# Designing an antibody Fv against an Xcc1710-like protein

The target is an Xcc1710-like domain-containing protein from unclassified Gammaproteobacteria.

Target sequence: MKIDIDYNPKGYNKIQGYSAGKIIIAGRDYTSSLILMRSSLISDWPPERHTDMRSEHFSLFLELKPEVLLIGTGRKLEFLNQEITLPLQRASIGCEVMDTGAACRTYNYLVDEGRDVAAALLMIEPSVI

Starting Fv, numbered sequentially along its heavy (H:) and light (L:) chains: VH: EVQLVESGGGLVQPKGSLKLSCAASGFDFSLYIMNWVRQAPGKGLEWVARIGYDNNTPVTYYADSVKDRFTISRDDSQSMLYLQMNNLKTEDTAMYYCVRQRFKYWGQGTSVTVSS VL: DIQMTQSPASLSASVGETVTITCRASGNIDIYVAWFQQKQGKSPQLLVYNAGYLADGVPSRFSGSGSGTQYSLKINSLQPEDFGSYYCQHQYNDYLTFGGGTKLEIK

Modelled complex:
Amino acid sequence: MKIDIDYNPKGYNKIQGYSAGKIIIAGRDYTSSLILMRSSLISDWPPERHTDMRSEHFSLFLELKPEVLLIGTGRKLEFLNQEITLPLQRASIGCEVMDTGAACRTYNYLVDEGRDVAAALLMIEPSVI
Amino acid sequence: EVQLVESGGGLVQPKGSLKLSCAASGFDFSLYIMNWVRQAPGKGLEWVARIGYDNNTPVTYYADSVKDRFTISRDDSQSMLYLQMNNLKTEDTAMYYCVRQRFKYWGQGTSVTVSS
Amino acid sequence: DIQMTQSPASLSASVGETVTITCRASGNIDIYVAWFQQKQGKSPQLLVYNAGYLADGVPSRFSGSGSGTQYSLKINSLQPEDFGSYYCQHQYNDYLTFGGGTKLEIK
């Protein structure tokens, strides 16, 4: 997979804030879907909606092998096809699907505990109602 | 470096057919939704077609102006995007651009002229 | 389909002036609007996405704003390299309609 990776070898990434359309990490605003790990970040991850997600979008985790992968589906928890999560579970990667806000908070909690956690995050879509 | 290179344009008569190609490199093509956009001489941009996925099922979308005449397709193993254009009309004369999802990356375009 | 009505169709301005281009959607598109610049003989380039976010490398004199059905692109302190054509596009759904364009000419 050819995706740009930002490396942070001296510290670990924490989410400083989030709101509709934005996640703040290390003082920088991210406005597209992203993958976050303790020491690296992949911006502009291709899925924009939960229905865009395919197992190929998660194949990098089969090589990186985090203990836990958090999948943030946007404003609300959305169902994902088992074809996405099953290969990861077979590789002993704990998968948890939740709304993006919950994923951000859970990521911070687990990274503070020293866990090997990754988060694949869709942006929280703006409210139209 | 992300690159998109269109080819297959040319001169064709009305009611004829033409197939455009776009060779993609510098990224994992299979992960991205792809588009065709066209621009008639001296005119504005017109979105033509889009191909992506709904979960693992390929899905396509077309502008009304080309629906039922044009077919967008892709070959992920070769990193190629295609546009099959049938029953061509003079109003299909345009520069055709291959465009990646989020519209940050555009090809240089291939020119199609439909004229008697 | 959602139609994008862009105005003005053409605009003349001097270097150093500030200009605003507007785009109206026929239905609510949230904030899912992009703006593009196209210089003569070149492919379009993304300037703004999601109504107000600048694409990488775009000078801060460009700004986008709007919500609902009304959107604007503002160019502060025009430079010689800013002349060309500008297009809005909605990205609200899978039918990504462009506005009619604005040709920006230097006086």
């Amino acid at each position: 997979m050819k995706i740009d990776i930002d490396y942070n070898p001296k510290g670990y990434n924490k989410i400083q804030g989030y709101s509709a359309g934005k996640i703040i990490i290390a003082g920088r605003d991210y406005t597209s879907s992203l993958i976050l790990m303790r020491s690296s970040l992949i911006s502009d991850w291709p899925p924009e909606r939960h229905t865009d997600m395919r197992s190929e979008h998660f194949s990098l985790f089969l090589e990186l092998k985090p203990e836990v992968l958090l999948i943030g589906t946007g404003r609300k928890l959305e169902f994902l096809n088992q074809e996405i999560t099953l290969p990861l579970q077979r590789a002993s990667i704990g998968c948890e699907v939740m709304d993006t806000g919950a994923a951000c908070r859970t990521y911070n909690y687990l990274v503070d505990e020293g866990r090997d956690v990754a988060a694949a995050l869709l942006m929280i879509e703006p409210s139209v109602i | 470096e992300v690159q998109l290179v269109e080819s297959g344009g040319g001169l064709v008569q009305p009611k004829g057919s033409l197939k455009l190609s776009c060779a993609a490199s510098g990224f994992d093509f299979s992960l991205y939704i792809m588009n065709w956009v066209r621009q008639a001489p001296g005119k504005g941009l017109e979105w033509v077609a889009r191909i992506g996925y709904d979960n693992n099922t390929p899905v396509t979308y077309y502008a009304d102006s080309v629906k039922d005449r044009f077919t967008i397709s892709r070959d992920d193993s070769q990193s190629m995007l295609y546009l099959q254009m049938n029953n061509l009309k003079t109003e299909d004369t345009a520069m055709y651009y291959c465009v990646r999802q989020r519209f940050k990356y555009w090809g240089q375009g291939t020119s199609v002229t439909v004229s008697s | 389909d959602i139609q994008m009505t862009q105005s003005p169709a053409s605009l003349s301005a001097s270097v150093g002036e500030t200009v605003t281009i507007t785009c109206r959607a026929s239905g609510n598109i949230d904030i899912y609007v992009a703006w593009f610049q196209q210089k003569q003989g070149k492919s379009p380039q993304l300037l703004v996405y999601n109504a107000g976010y600048l694409a990488d490398g775009v000078p801060s004199r460009f700004s986008g704003s709007g919500s609902g059905t009304q959107y604007s692109l503002k160019i502060n302190s025009l430079q010689p390299e800013d002349f060309g054509s500008y297009y809005c596009q909605h990205q609200y759904n899978d039918y990504l309609t462009f506005g009619g364009g604005t040709k920006l000419e230097i006086k």

Every structure and binding outcome here comes from computation rather than experiment.

## H:Y53L and H:R102W

Is this candidate worth pursuing? No, it is predicted to bind worse than the parent sequence, the best design so far. In the parent, H:Y53 in CDR-H2 rests against target R54, while H:R102 in CDR-H3 forms a salt bridge with target E48 and a hydrogen bond to the W45 backbone. The candidate cannot be placed reliably. Losing the aromatic ring, the positive charge or both could be responsible.

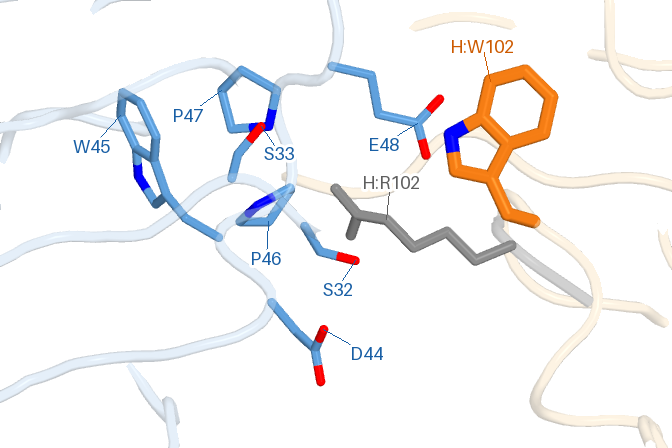
H:R102W on the parent's pose near target D44, W45 and E48, with the old side chain gray, the new one orange and target residues blue. Each close-up shows one of several predicted models, with close polar atoms joined by dashes; the text follows the consensus of the predictions, so the two can differ.

## H:D54S and L:Y95I

Does this candidate hold onto the target as well as before? Yes, about as well in the model. Aspartate and serine at H:54 both only graze target T51, and neither residue at L:95 in CDR-L3 makes lasting contact. Nearby H:N55 settles against T51 without evident benefit. The parent sequence stays.

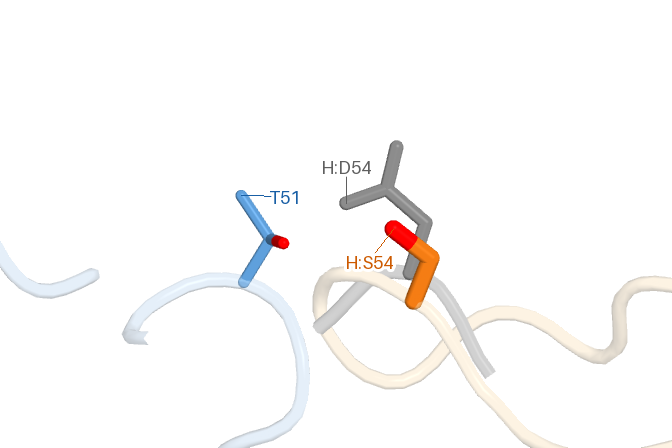
H:D54S beside target T51.

## H:L31H and L:N28L

Does this pair gain or lose affinity? It loses a great deal of predicted affinity. H:L31 in CDR-H1 nestles among target M1, P46, E56 and H57, with its backbone hydrogen-bonded to H57, whereas L:N28 only brushes target V128. No dependable binding mode emerges. A polar ring replacing the well-seated leucine is the likelier cause, though the pair cannot prove it.

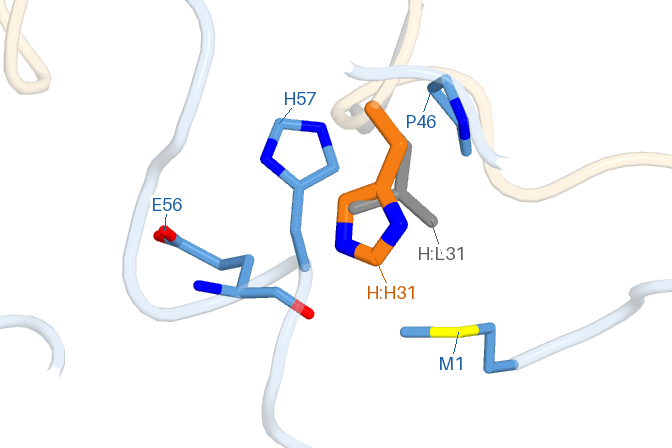
H:L31H overlaid on the parent's pose, with target M1, P46, E56 and H57.

## H:R102M and L:Y32V

Are these substitutions a help, a hindrance or neither? A major hindrance to predicted binding, leaving the complex uncertain. Methionine is long and flexible like arginine, but cannot form the salt bridge to target E48. Valine removes the CDR-L1 ring that lies against target P126. Both candidates lacking H:R102 fare poorly, which suggests its charge matters.

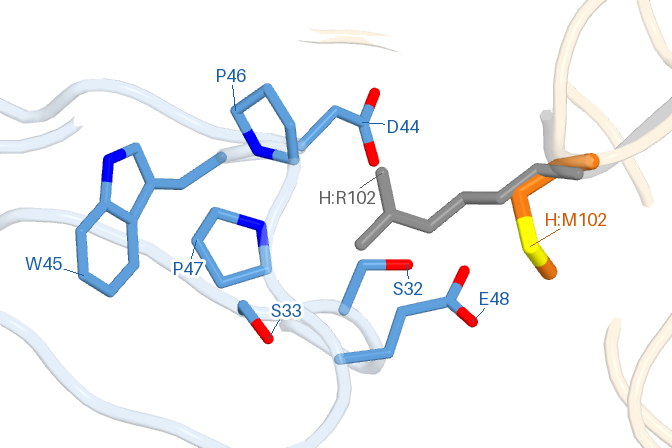
H:R102M overlaid on the parent's pose, near target D44, W45 and E48.

## H:D28I and H:N56D

How does predicted affinity change? It falls sharply, and the Fv has no reliable placement. H:D28 only skims target M1 and K2, and H:N56 lightly touches target R54, S55, E56 and E83. A new negative charge near those glutamates might be repelled, but such faint contacts do not explain a drop this large.

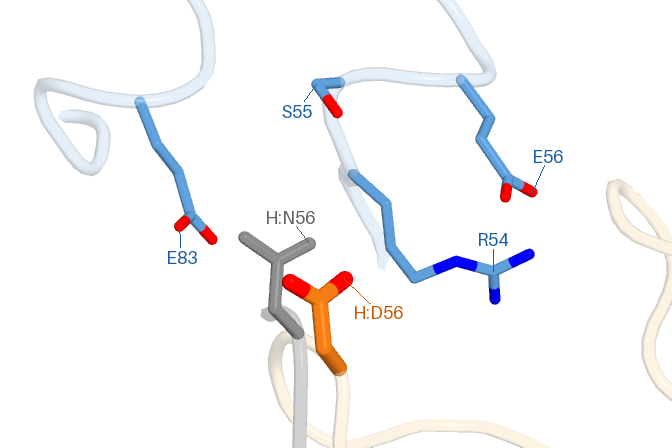
H:N56D with target R54, S55, E56 and E83.

## H:G26Q and H:Q101Y

Does this pair strengthen the hold on the target? No, modelled binding gets much weaker, with no trustworthy pose. H:G26 has no persistent contact, but H:Q101 in CDR-H3 hydrogen-bonds to target E48 and the P46 backbone. A bulky tyrosine probably cannot reproduce the amide's geometry, though replacing glycine could also disturb CDR-H1.

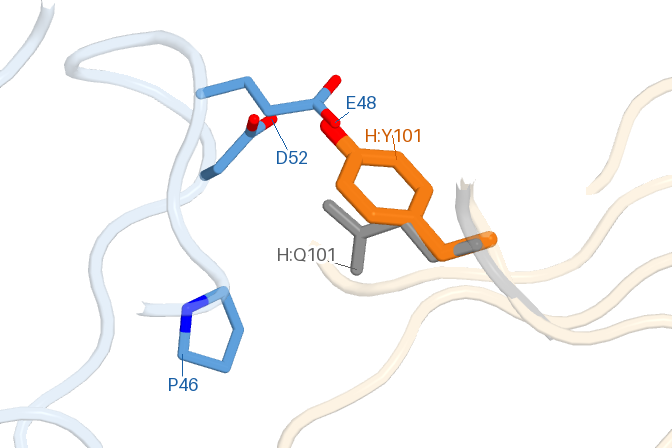
H:Q101Y overlaid on the parent's pose, with target P46, E48 and D52.

## H:Y53H and L:D94E

Is this candidate worth taking further? No, it is expected to bind far worse, and its placement is unresolved. Histidine offers target R54 a smaller, more polar ring than tyrosine. Glutamate keeps the charge that L:D94 in CDR-L3 uses to pair with target R49, but extends it by one carbon. Either change could spoil the fit.

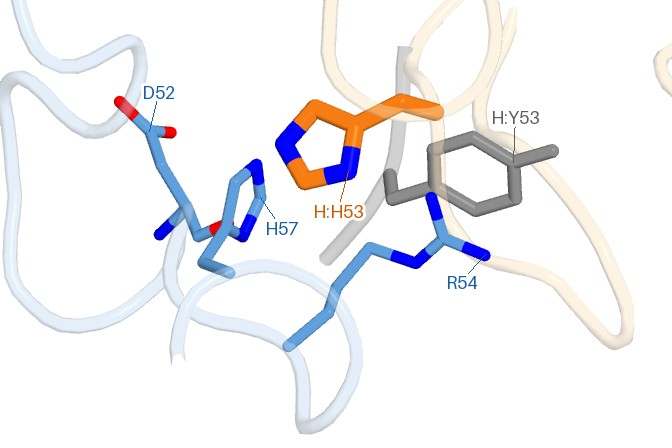
H:Y53H overlaid on the parent's pose, with target D52, R54 and H57.

## H:L31I and L:D94P

Does this candidate keep its grip on the target? No, its predicted hold is far weaker, with no settled pose. Isoleucine is hydrophobic like leucine, but branches nearer the backbone and may fit poorly between target P46 and H57. Proline removes the charge paired with target R49 and constrains CDR-L3. Their separate effects are unknown.

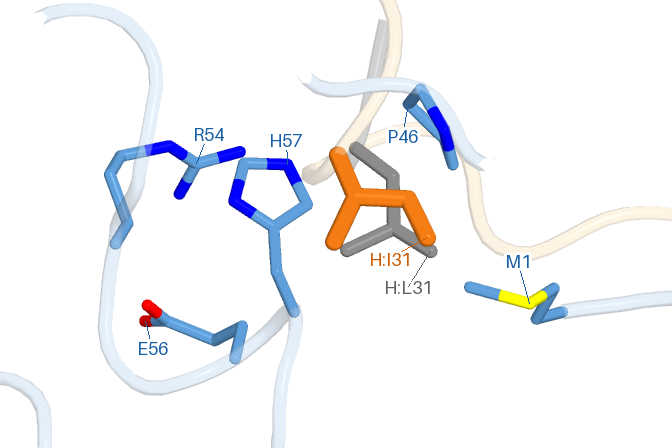
H:L31I with target M1, P46, R54, E56 and H57.

## H:I33K and H:Y53F

Is affinity gained or lost here? It is gained in the prediction, and this candidate becomes the parent sequence. H:I33 in CDR-H1 scarcely reaches D52 in a target helix, whereas lysine lies against it and forms a salt bridge, despite the like charge of target R49 nearby. Phenylalanine preserves the ring contact with target R54.

Elsewhere, H:N55 gains hydrogen bonds to the target backbone at H50 and M53, H:N56 bonds to target S55, and H:R50 is no longer close to target R49. The new charge pair is a plausible source of the gain, although lysine is not tested alone.

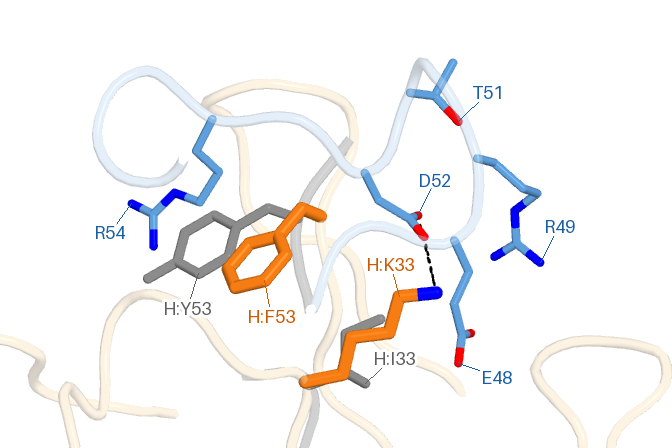
H:I33K and H:Y53F with target E48, R49, T51, D52 and R54.

## H:Y32K and L:D30S

What is the verdict on this pair? It is a severe hindrance to computed binding, and no convincing complex forms. H:Y32 lies against target P46, while L:D30 makes only glancing contact with target S127. Aromatic rings stack well on proline, so exchanging that ring for a flexible, charged chain may be the costlier substitution.

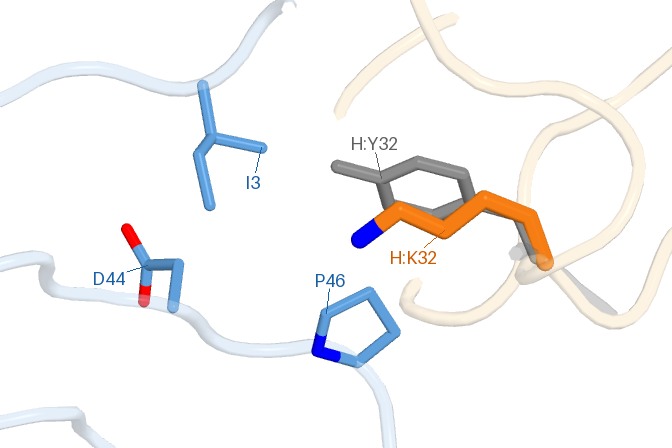
H:Y32K overlaid on the parent's pose, with target I3, D44 and P46.

## H:N55H and L:Y32Q

What happens to predicted affinity? It holds roughly steady, so the parent sequence stays. Histidine gives up asparagine's hydrogen bonds to the target H50 and M53 backbone, keeps the backbone bond with T51, and rests against H50, T51, N81 and I84. Glutamine at L:32 loses contact with target P126, as does neighboring L:I31. The changes may offset each other, or both may matter little.

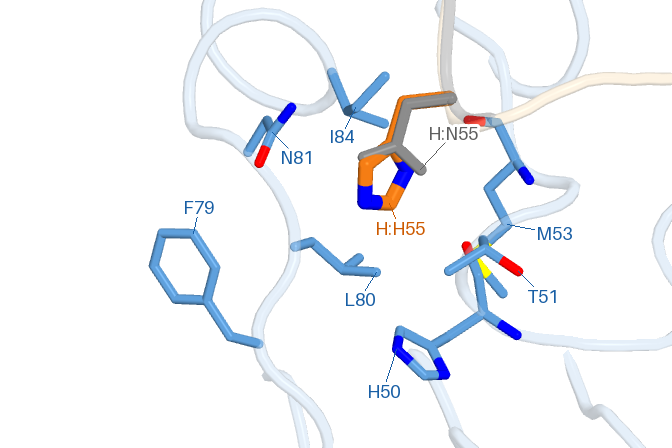
H:N55H with target H50, T51, M53, N81 and I84.

## H:D28S and H:N56G

Do these substitutions strengthen binding? Yes, according to the model, and both pass into the new parent sequence. Neither residue at H:28 engages the target consistently. Glycine at H:56 trades asparagine's hydrogen bonds to target S55 for a backbone-to-backbone bond with target M53, perhaps because it lets CDR-H2 bend more freely.

H:L31 also gains contact with target P46. However, H:N55 loses its bonds to the target H50 and M53 backbone, and L:N50 loses its bond to the target T31 backbone, so the contacts only partly explain the gain.

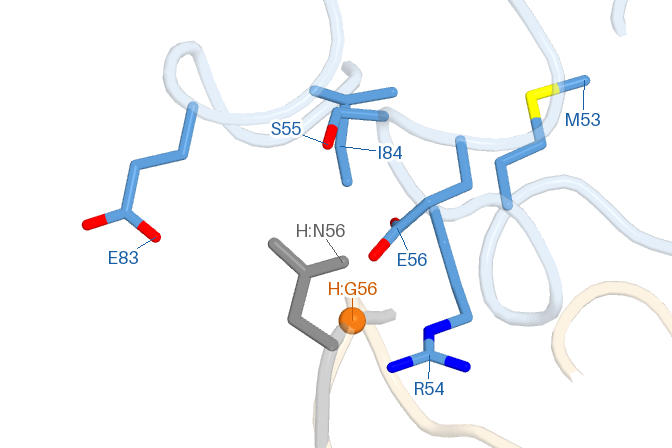
H:N56G with target M53, R54, S55, E56, E83 and I84.

## L:Y92W and L:D94W

Does this candidate merit pursuing? No, it is predicted to bind worse, and the parent sequence stays. At L:92, a faint touch on target I129 becomes a faint touch on target R49. Tryptophan at L:94 loses the R49 salt bridge and finds no stable replacement, while H:Q101 loses its hydrogen bond to target E48. The added bulk seems not to repay these polar losses.

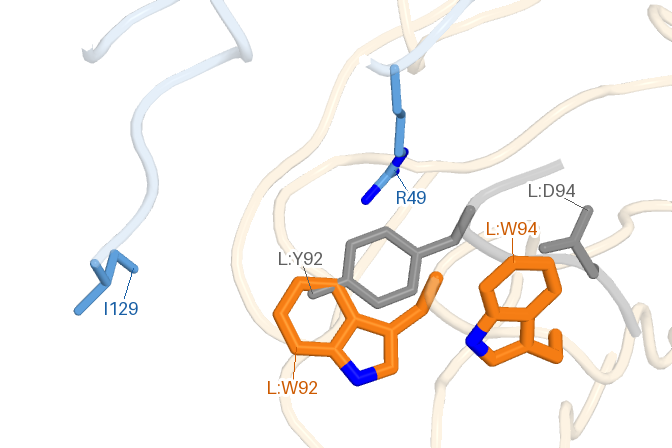
L:Y92W and L:D94W with target R49 and I129.

## H:F53Y and L:Q91S

Does this candidate hold on as well as its parent? Yes, and even better in the prediction, so both substitutions are kept. The restored tyrosine stays against target R54 but lacks phenylalanine's contact with D52. Neither residue at L:91 makes sustained contact.

Elsewhere, H:R100 and H:R102 gain salt bridges to target D44, and L:Y53 gains contact with target D29. H:K33 lies less snugly against target D52, and H:D76 loses a salt bridge to target R54. The smaller serine might let CDR-H3 shift toward D44, but neither substitution is isolated.

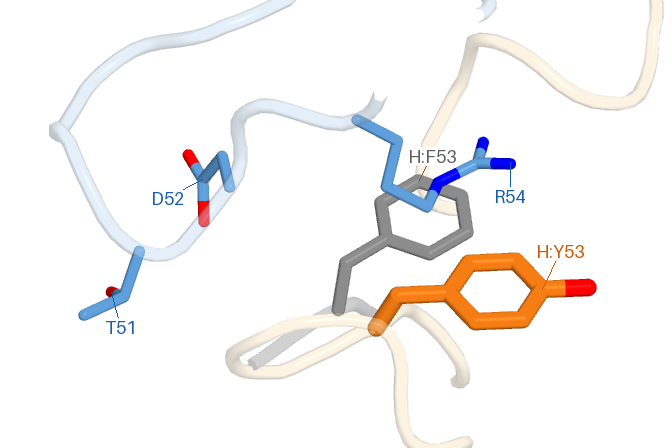
H:F53Y with target T51, D52 and R54.

## What this target wants from a binder

The best design overall carries H:D28S, H:I33K, H:N56G and L:Q91S, with H:53 back to tyrosine. It is predicted to bind far better than the starting Fv, through a confidently modelled interface.

Final sequence: VH: EVQLVESGGGLVQPKGSLKLSCAASGFSFSLYKMNWVRQAPGKGLEWVARIGYDNGTPVTYYADSVKDRFTISRDDSQSMLYLQMNNLKTEDTAMYYCVRQRFKYWGQGTSVTVSS VL: DIQMTQSPASLSASVGETVTITCRASGNIDIYVAWFQQKQGKSPQLLVYNAGYLADGVPSRFSGSGSGTQYSLKINSLQPEDFGSYYCQHSYNDYLTFGGGTKLEIK

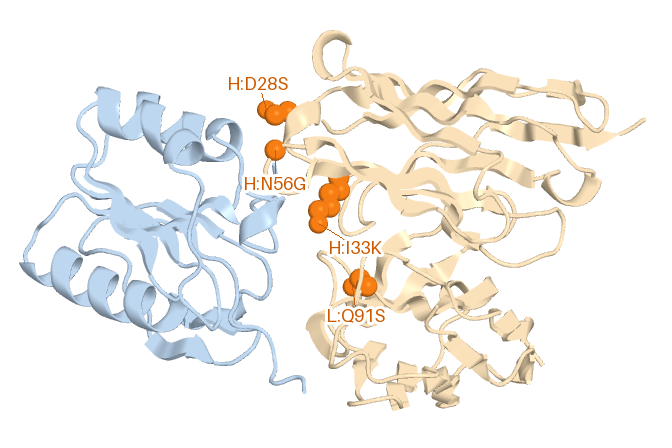
The final complex, with the target pale blue, the binder pale orange and side chains that differ from the start as orange spheres.

The predictions favor a binder centered on the target stretch from D44 to H57. Its acidic residues suit positive side chains: H:R100 and H:R102 for D44, H:R102 and H:K33 for E48, and H:K33 for D52. The amide of H:Q101 bonds to E48 and the P46 backbone, while target R49 pairs with the short acidic side chain of L:D94.

Around these polar contacts, the models favor leucine at H:31 against target P46, E56 and H57, tyrosine at H:32 against P46, and tyrosine or phenylalanine at H:53 against R54. Glycine suits H:56. There appears to be more latitude at H:54, H:55 and L:95, and the L:Y32 contact with target P126 can be lost without a clear net penalty in at least one pairing.

The predictions argue against removing the H:R102 charge, putting a nonaromatic or smaller ring residue at H:53, adding an acid at H:56, or replacing H:L31, H:Y32, H:Q101 or L:D94. Even conservative swaps appear among the candidates with much weaker predicted binding. Because every substitution comes in a pair, these preferences remain inferences.